The target is a VOC domain-containing protein.

Target sequence: MSILTHFTLGTHDLERAMHFYDQVLAPLGYTRLLEVDGRIAGWGLGAPQFMVGYPRNGEPATASNGLTIGLAAPSRAAIDEFHRRALALGASDEGAPGPRPFAPNAYAAYIRDLDGHKIAASCRQPG

Starting binder sequence: SDDDEDEEDRQEAIAIIAKARGMSVKQVAKAFKDVSPKLARKVLKGLKKAGFSSDPEEQARLRKHGLPAKEYARWMKQFMAVLEEFFGIDFGLR

Modelled complex:
């Protein structure tokens, strides 16, 4: 059971972010499930939980220093593809796919998206 | 689109939300009273993309690769949360 109902990331360009996340989240099994008025879009499994939109106060979006959003991934191959697609679409590499010490069989990759948000994908599936 | 189509879209969005959440049409219509026709049409578009329609035959077509019933209910709850959070539509669910 997830502690989060959703979270929202700010963007400078929602069309660009939609193209990016449509491709990057698909290997993890998340699809775009919501888009309203060109202001907000959401991805998830069945219900949208990963939201990207323009800040409600009208100010330019910013990325929070030190924030990492970790997404569940179904396999190591999905994590590899998540990372590969993100980099191909202009994301920064923040940690290549590989084993991690934080849990048994932990495997993770990290990217920084086009708005500066740090996104991880991880699983604990044996290789 | 003309004023008649906008009002039809508005009424369909209201009906869809009311049925999906077991709310009265009057309650949902109250939430929509200050919603512009343009936003109402976009709300309906979002509902249709997600597989909701006031017409059962259209809804079946929209859901041909559909989710379990409980997932459509989850989607609607999140969609309404987005409408409240980002568009100020107050459904009065406290």
């Amino acid at each position: 059971m997830s502690i989060l109902t959703h979270f929202t990331l700010g963007t400078h360009d929602l069309e660009r972010a939609m193209h990016f996340y449509d491709q990057v989240l698909a290997p993890l099994g998340y699809t775009r499930l919501l888009e309203v008025d060109g202001r907000i879009a959401g991805w998830g499994l069945g219900a949208p939980q990963f939201m990207v939109g323009y800040p409600r106060n009208g100010e330019p979006a910013t990325a929070s220093n030190g924030l990492t959003i970790g997404l569940a991934a179904p396999s190591r191959a999905a994590i590899d593809e998540f990372h590969r697609r993100a980099l191909a679409l202009g994301a920064s590499d923040e940690g290549a796919p590989g084993p991690r010490p934080f849990a048994p069989n932990a495997y993770a990759a990290y990217i920084r998206d086009l708005d500066g948000h740090k996104i991880a994908a991880s699983c604990r599936q044996p290789g | 689109s003309d004023d008649d189509e906008d009002e039809e879209d508005r009424q369909e969005a209201i009906a869809i939300i009311a049925k999906a959440r077991g709310m009265s049409v009057k309650q949902v219509a109250k939430a929509f009273k200050d919603v512009s026709p343009k936003l109402a049409r976009k709300v309906l578009k979002g509902l249709k993309k997600a597989g909701f329609s006031s017409d059962p035959e259209e809804q079946a077509r929209l859901r041909k690769h559909g989710l379990p019933a409980k997932e459509y209910a989850r989607w609607m709850k999140q969609f309404m949360a987005v409408l409240e959070e980002f568009f100020g539509i107050d459904f009065g669910l406290r």

Every structure and every effect on binding described here is predicted by computer, not measured.

## Design 1: K42Y and F87Y

We begin with K42Y and F87Y. The binder's Lys42, on helix 3, forms a salt bridge with target Asp37, while its Phe87, on helix 5, rests against target Val36, Asp37, Arg39 and Ile40.

This binder is predicted to bind more weakly than the starting sequence, which remains our working design. It has no reliable placement on the target. Losing the salt bridge or pushing a hydroxyl into a snug site could each be responsible.

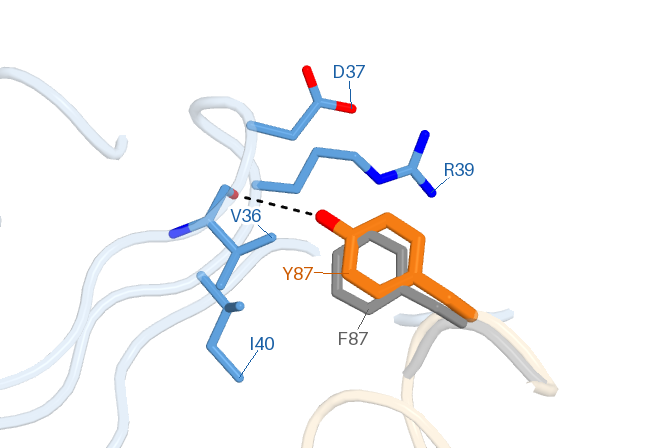
F87Y beside target Val36, Asp37, Arg39 and Ile40, with the old side chain gray, the new one orange and the target's residues blue. These views use one predicted model apiece and draw its polar contacts as dashes; the discussion ignores those that don't recur across predictions.

## Design 2: A50M

Next, A50M lengthens a helix 3 side chain that only grazes target Leu33.

The mutation seems to diminish predicted affinity, so we keep alanine. We cannot say with confidence where the methionine sits, but there may be too little room for it.

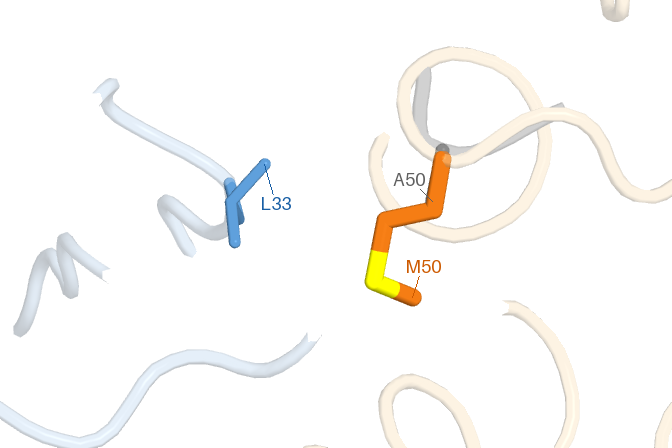
A50M near target Leu33, with the variant overlaid on the earlier design's pose.

## Design 3: G46R and F86W

Now take G46R with F86W. Binder Gly46 just brushes target Glu35. Binder Phe86 lies against target Thr8 and Ile40, and its backbone hydrogen-bonds to target Arg39.

In this model, the pair appears to leave the binder much worse at binding the target. No trustworthy arrangement emerges. Both mutations add bulk, so crowding is plausible at either site.

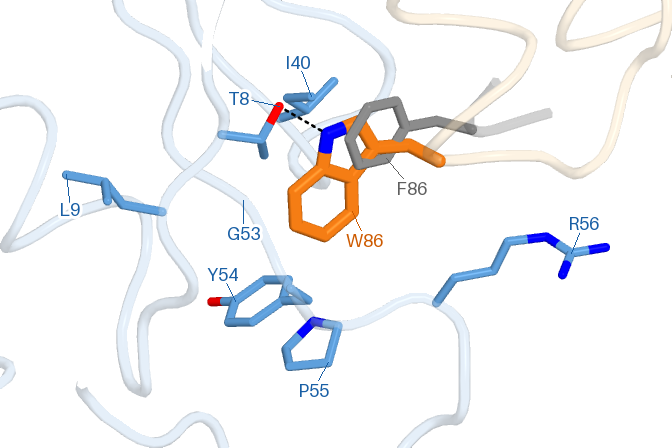
F86W among target residues including Thr8, Ile40, Tyr54 and Arg56.

## Design 4: G46L and E85K

G46L replaces the same glycine, and E85K reverses a charge on helix 5. Binder Glu85 hydrogen-bonds to target His6 and, through its backbone, to target Arg56.

With these mutations, predicted binding weakens sharply, and the binder's position becomes uncertain. Lysine may forfeit the histidine bond and repel the arginine, or leucine may be too large for the glycine's place.

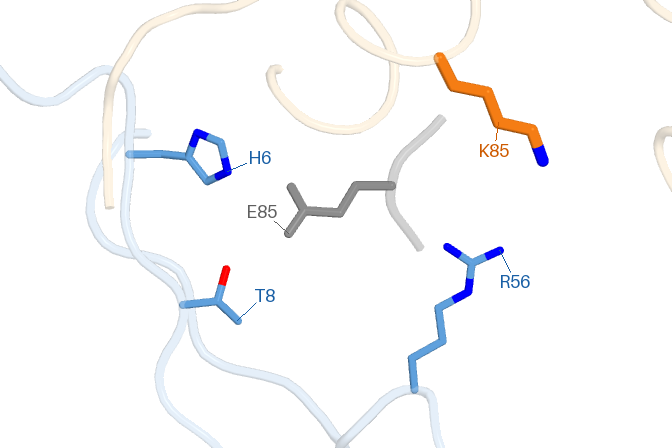
E85K near target His6, Thr8 and Arg56, with the variant overlaid on the earlier design's pose.

## Design 5: F79Q

F79Q puts an amide in place of a helix 5 ring that leans on Leu34 and Val36, both in a target strand.

This binder is predicted to bind far more weakly than the working design. Its contacts cannot be read reliably, but the likely explanation is that polar glutamine makes a poor cover for two hydrophobic side chains. We keep Phe79.

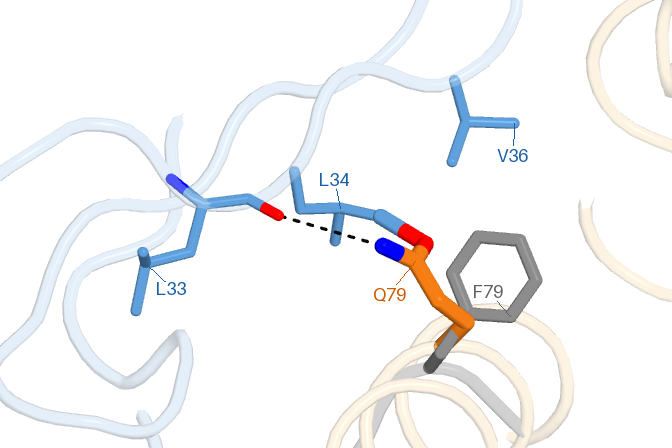
F79Q beside target Leu33, Leu34 and Val36.

## Design 6: K42S and F86Q

Here K42S removes the lysine that pairs with target Asp37, and F86Q removes the ring lying on target Thr8 and Ile40.

Together they seem to enhance predicted affinity greatly, and this becomes the working design. Binder Ser42 sits against target Asp37 and hydrogen-bonds to its backbone, while binder Lys38 takes over the salt bridge. The new Gln86 still touches target Ile40. The gain may come from a fuller grip on the aspartate, an easier fit at position 86, or both.

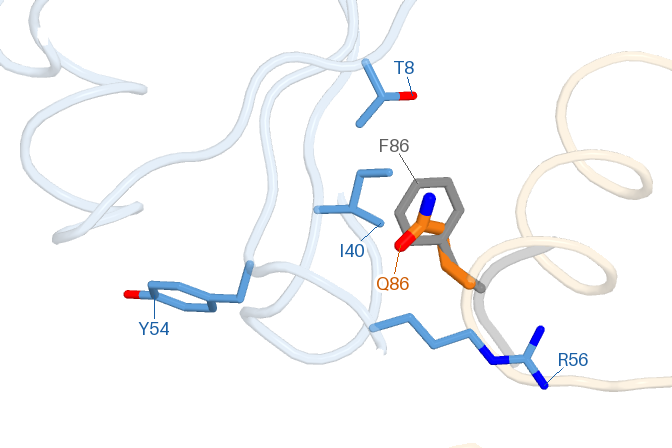
F86Q with target Thr8, Ile40, Tyr54 and Arg56.

## Design 7: A31L and R74K

A31L changes a helix 2 residue with no lasting target contact. R74K changes a helix 5 arginine that lies along target Ala47 and hydrogen-bonds to the target's Gln49 and Leu45 backbone.

In this model, the mutations appear to make the binder worse at binding. Its Leu31 makes no lasting contact either, and Lys74 only skims target Ala47. The missing hydrogen bonds are the likelier cause, since lysine lacks arginine's reach and its broad, bond-donating tip.

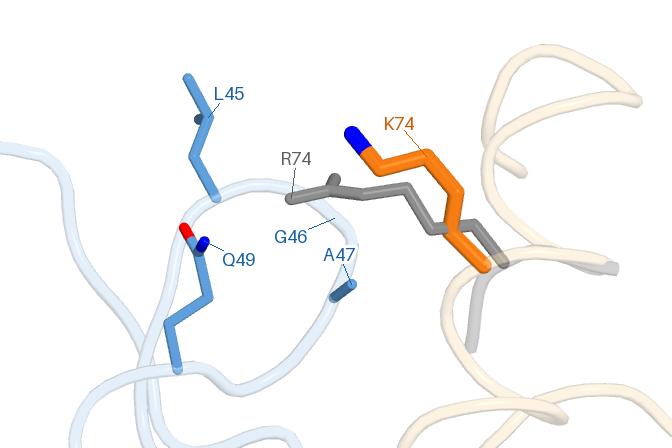
R74K near target Leu45, Gly46, Ala47 and Gln49.

## Design 8: L39H

L39H puts histidine on helix 3, where leucine rests against target Asp37.

With L39H, modelled binding weakens greatly. The histidine keeps that contact and adds a hydrogen bond to the aspartate, and the backbone of binder Gln86 gains one to target Arg39. However, binder Lys38 loses its salt bridge. Histidine may be displacing a better partner for the aspartate, so a new hydrogen bond need not be a net gain.

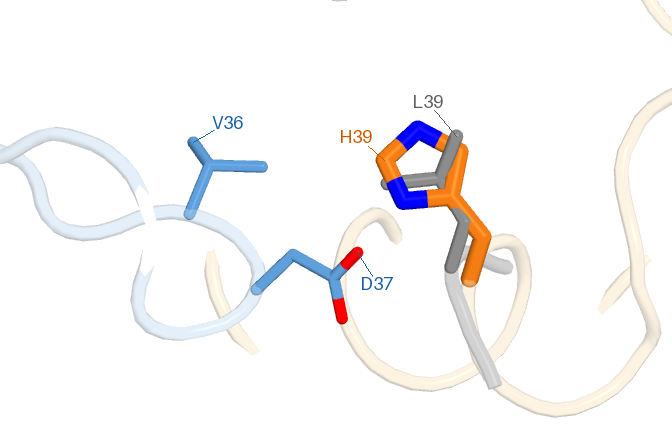
L39H beside target Val36 and Asp37.

## Design 9: E71D

E71D shortens an acidic side chain on helix 5 that scarcely reaches Gly46 in a target loop.

This binder is predicted to bind more strongly than the working design, and takes its place. Its Asp71 now sits against that glycine. Because the charge is unchanged, the benefit probably comes from a neater fit against the loop.

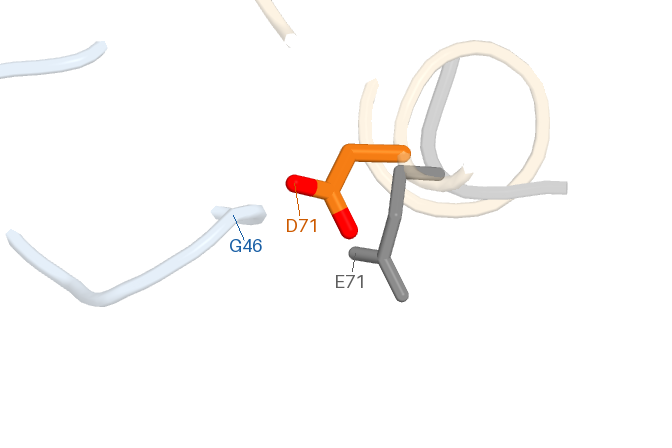
E71D next to target Gly46.

## Design 10: S42E and Q78T

S42E replaces the serine bonded to the backbone of target Asp37. Q78T shortens a helix 5 glutamine that touches target Pro48 and hydrogen-bonds to the target backbone at Thr5 and Pro48.

The pair seems to lower computed affinity, and we keep neither. Binder Glu42 brings a negative charge close to target Asp37, while binder Thr78 still touches the proline but loses both bonds. Repulsion and lost reach could each contribute.

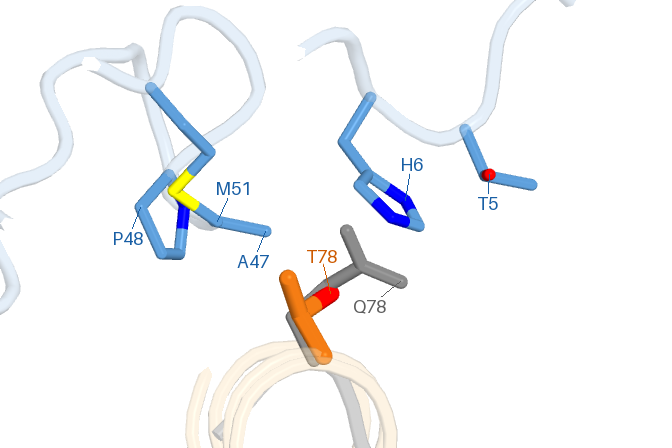
Q78T with target Thr5, His6, Ala47, Pro48 and Met51.

## Design 11: E84L and F87P

E84L alters a glutamate that grazes target Arg56. F87P removes the ring nestled among target Val36, Asp37, Arg39 and Ile40.

In this model, the binder appears to come out worse at binding. Its Pro87 touches only target Arg39, and its Leu84 backbone bonds to target Arg56. Binder Lys45 and Lys49 gain salt bridges to target Asp37 and Glu35, respectively, but binder Lys38 and Leu39 let go of Asp37, and binder Arg74 loses its bond to target Leu45. Losing the ring, along with proline's tendency to disturb helices, may outweigh the gains.

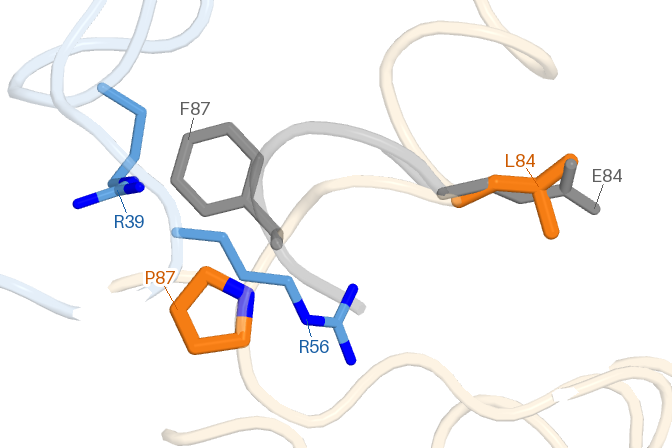
F87P and E84L near target Arg39 and Arg56, with the old binder overlaid on the new pose.

## Design 12: K77R and Q78L

K77R changes a helix 5 lysine with no regular target partner, and Q78L replaces the glutamine bonded to the target backbone at Thr5 and Pro48.

With both, predicted binding holds about steady, and the working design stays. Binder Arg77 finds no partner, but Leu78 lies against target Thr5, His6, Ala47, Pro48 and Gln49. Binder Ser42 also moves its bond from the backbone of target Asp37 to the side chain. Broader packing may compensate for the glutamine's lost hydrogen bonds.

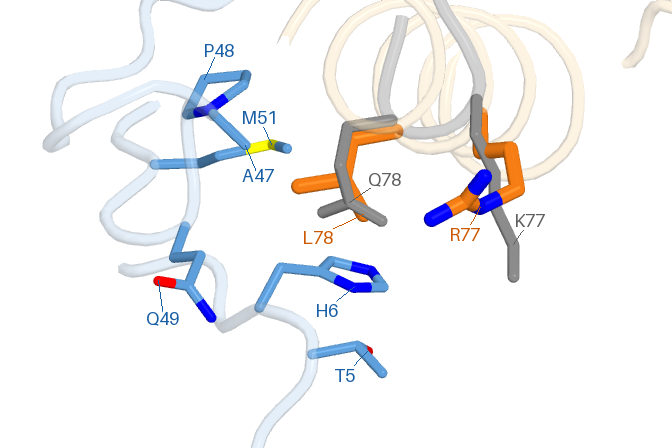
Q78L and K77R with target residues including Thr5, His6, Ala47, Pro48 and Gln49.

## Design 13: K49Q

K49Q removes a positive charge from helix 3, at a position with no persistent target contact in the working design.

This binder is expected to bind about as strongly as the working design, and we retain lysine. Glutamine does not engage the target either, which probably explains the indifference.

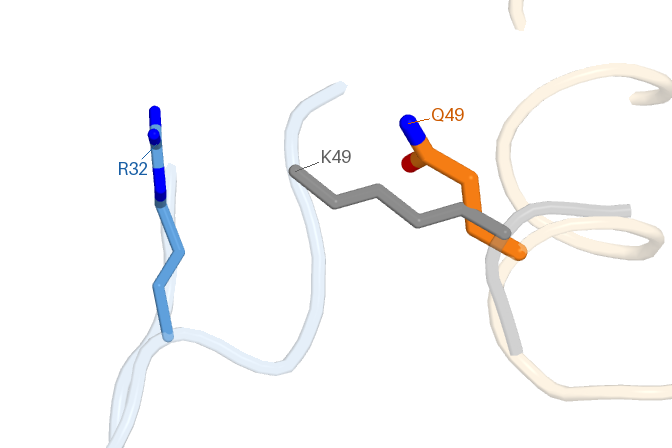
K49Q shown with target Arg32.

## Design 14: G46A and A81I

G46A adds a methyl group on helix 3, and A81I adds a branched side chain on helix 5. Neither original residue consistently touches the target in the working design.

These mutations seem to enhance predicted affinity, and we carry both forward. Binder Ala46 lightly meets target Leu34, Glu35 and Val36, binder Ile81 brushes target His6, and binder Ser42 switches its bond to the side chain of target Asp37. Alanine may steady the helix and fit where arginine and leucine could not, though none of the three is tested alone.

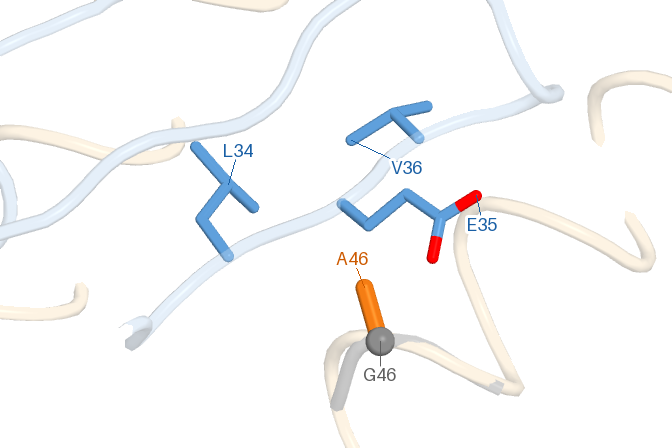
G46A beside target Leu34, Glu35 and Val36.

## Design 15: V82L

V82L enlarges a helix 5 valine seated among target Leu34, Ile40 and Met51.

In this model, V82L appears to leave the binder worse at binding the target. Leucine reaches the same residues, but binder Phe79 loses contact with target Leu34. The site seems already well filled, so the extra carbon may push the neighboring ring away.

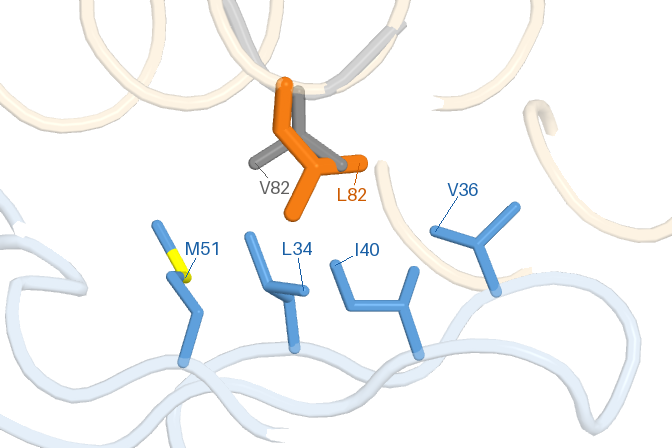
V82L among target Leu34, Val36, Ile40 and Met51.

## Design 16: L67M and E84D

L67M changes a loop leucine that skims target Leu33 and Gly46, and E84D shortens the glutamate grazing target Arg56.

With this pair, computed binding stays about level, so neither is adopted. Binder Met67 settles against target Gly46, while binder Asp84 still only grazes the arginine. Both positions appear peripheral enough to tolerate conservative changes.

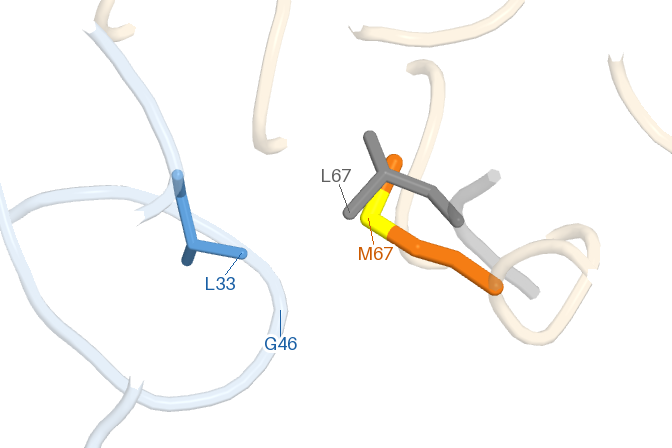
L67M near target Leu33 and Gly46.

## Design 17: R74Y and Q86I

R74Y replaces the arginine that engages target Leu45, Ala47 and Gln49. Q86I replaces the glutamine that touches target Ile40 and bonds through its backbone to target Arg39.

The combination seems to diminish predicted affinity severely. The binder shifts, bringing its Tyr74 onto target Met1 and its Ile86 onto target His6. Helix 3 gains packing with target Leu33, Leu34 and Val36, but its Leu39 and Ser42 release target Asp37. The original polar residues may help hold the binder in register, though we cannot separate their roles.

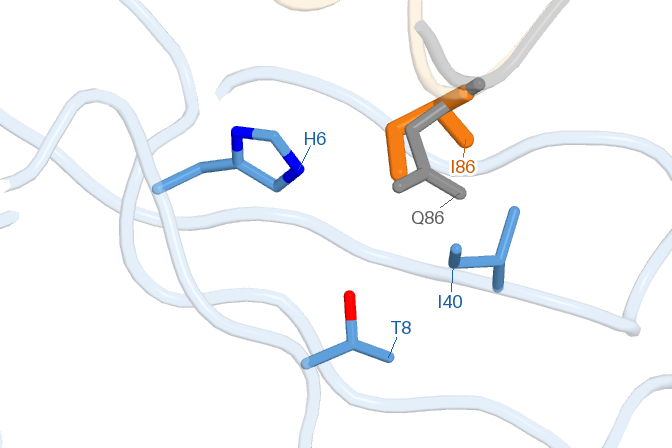
Q86I near target His6, Thr8 and Ile40, with the old binder overlaid on the new pose.

## What the predictions favor

The best overall is design 14, which carries K42S, G46A, E71D, A81I and F86Q and is predicted to bind far better than the start.

Final binder sequence: SDDDEDEEDRQEAIAIIAKARGMSVKQVAKAFKDVSPKLARSVLKALKKAGFSSDPEEQARLRKHGLPAKDYARWMKQFMIVLEEQFGIDFGLR

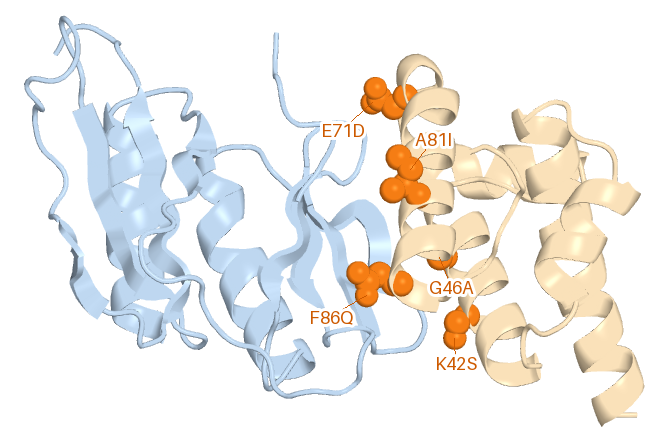
The whole final complex, with the target pale blue, the binder pale orange and side chains that differ from the start as orange spheres.

So what does this target want? The predictions favor a closely fitted hydrophobic center on binder helix 5, with Phe79, Val82 and Phe87 covering the target's Leu34, Val36, Ile40 and Met51. Single mutations support the ring at 79 and the compact side chain at 82, while the evidence at 87 comes from pairs.

Around that center, they favor side chains of suitable reach: binder Asp71 against target Gly46, binder Arg74 bonding to target Leu45 and Gln49, binder Glu85 at target His6, and binder Gln86 beside target Ile40. Binder Trp75, never varied, bonds to the backbone of target Leu33 and touches Pro48. Position 78 appears to accept either glutamine's hydrogen bonds or leucine's packing. On helix 3, the favored arrangement surrounds target Asp37 with a positive Lys38, a nonpolar Leu39 and a small, polar Ser42, with alanines at 46 and 50.

The predictions argue against histidine at binder position 39, methionine at 50, glutamine at 79 and leucine at 82. Less certainly, because the mutations come in pairs, they disfavor an acid or a ring at 42, bulk at 46, threonine at 78, a positive charge at 85, large hydrophobic residues at 86, and replacing Arg74 or Phe87.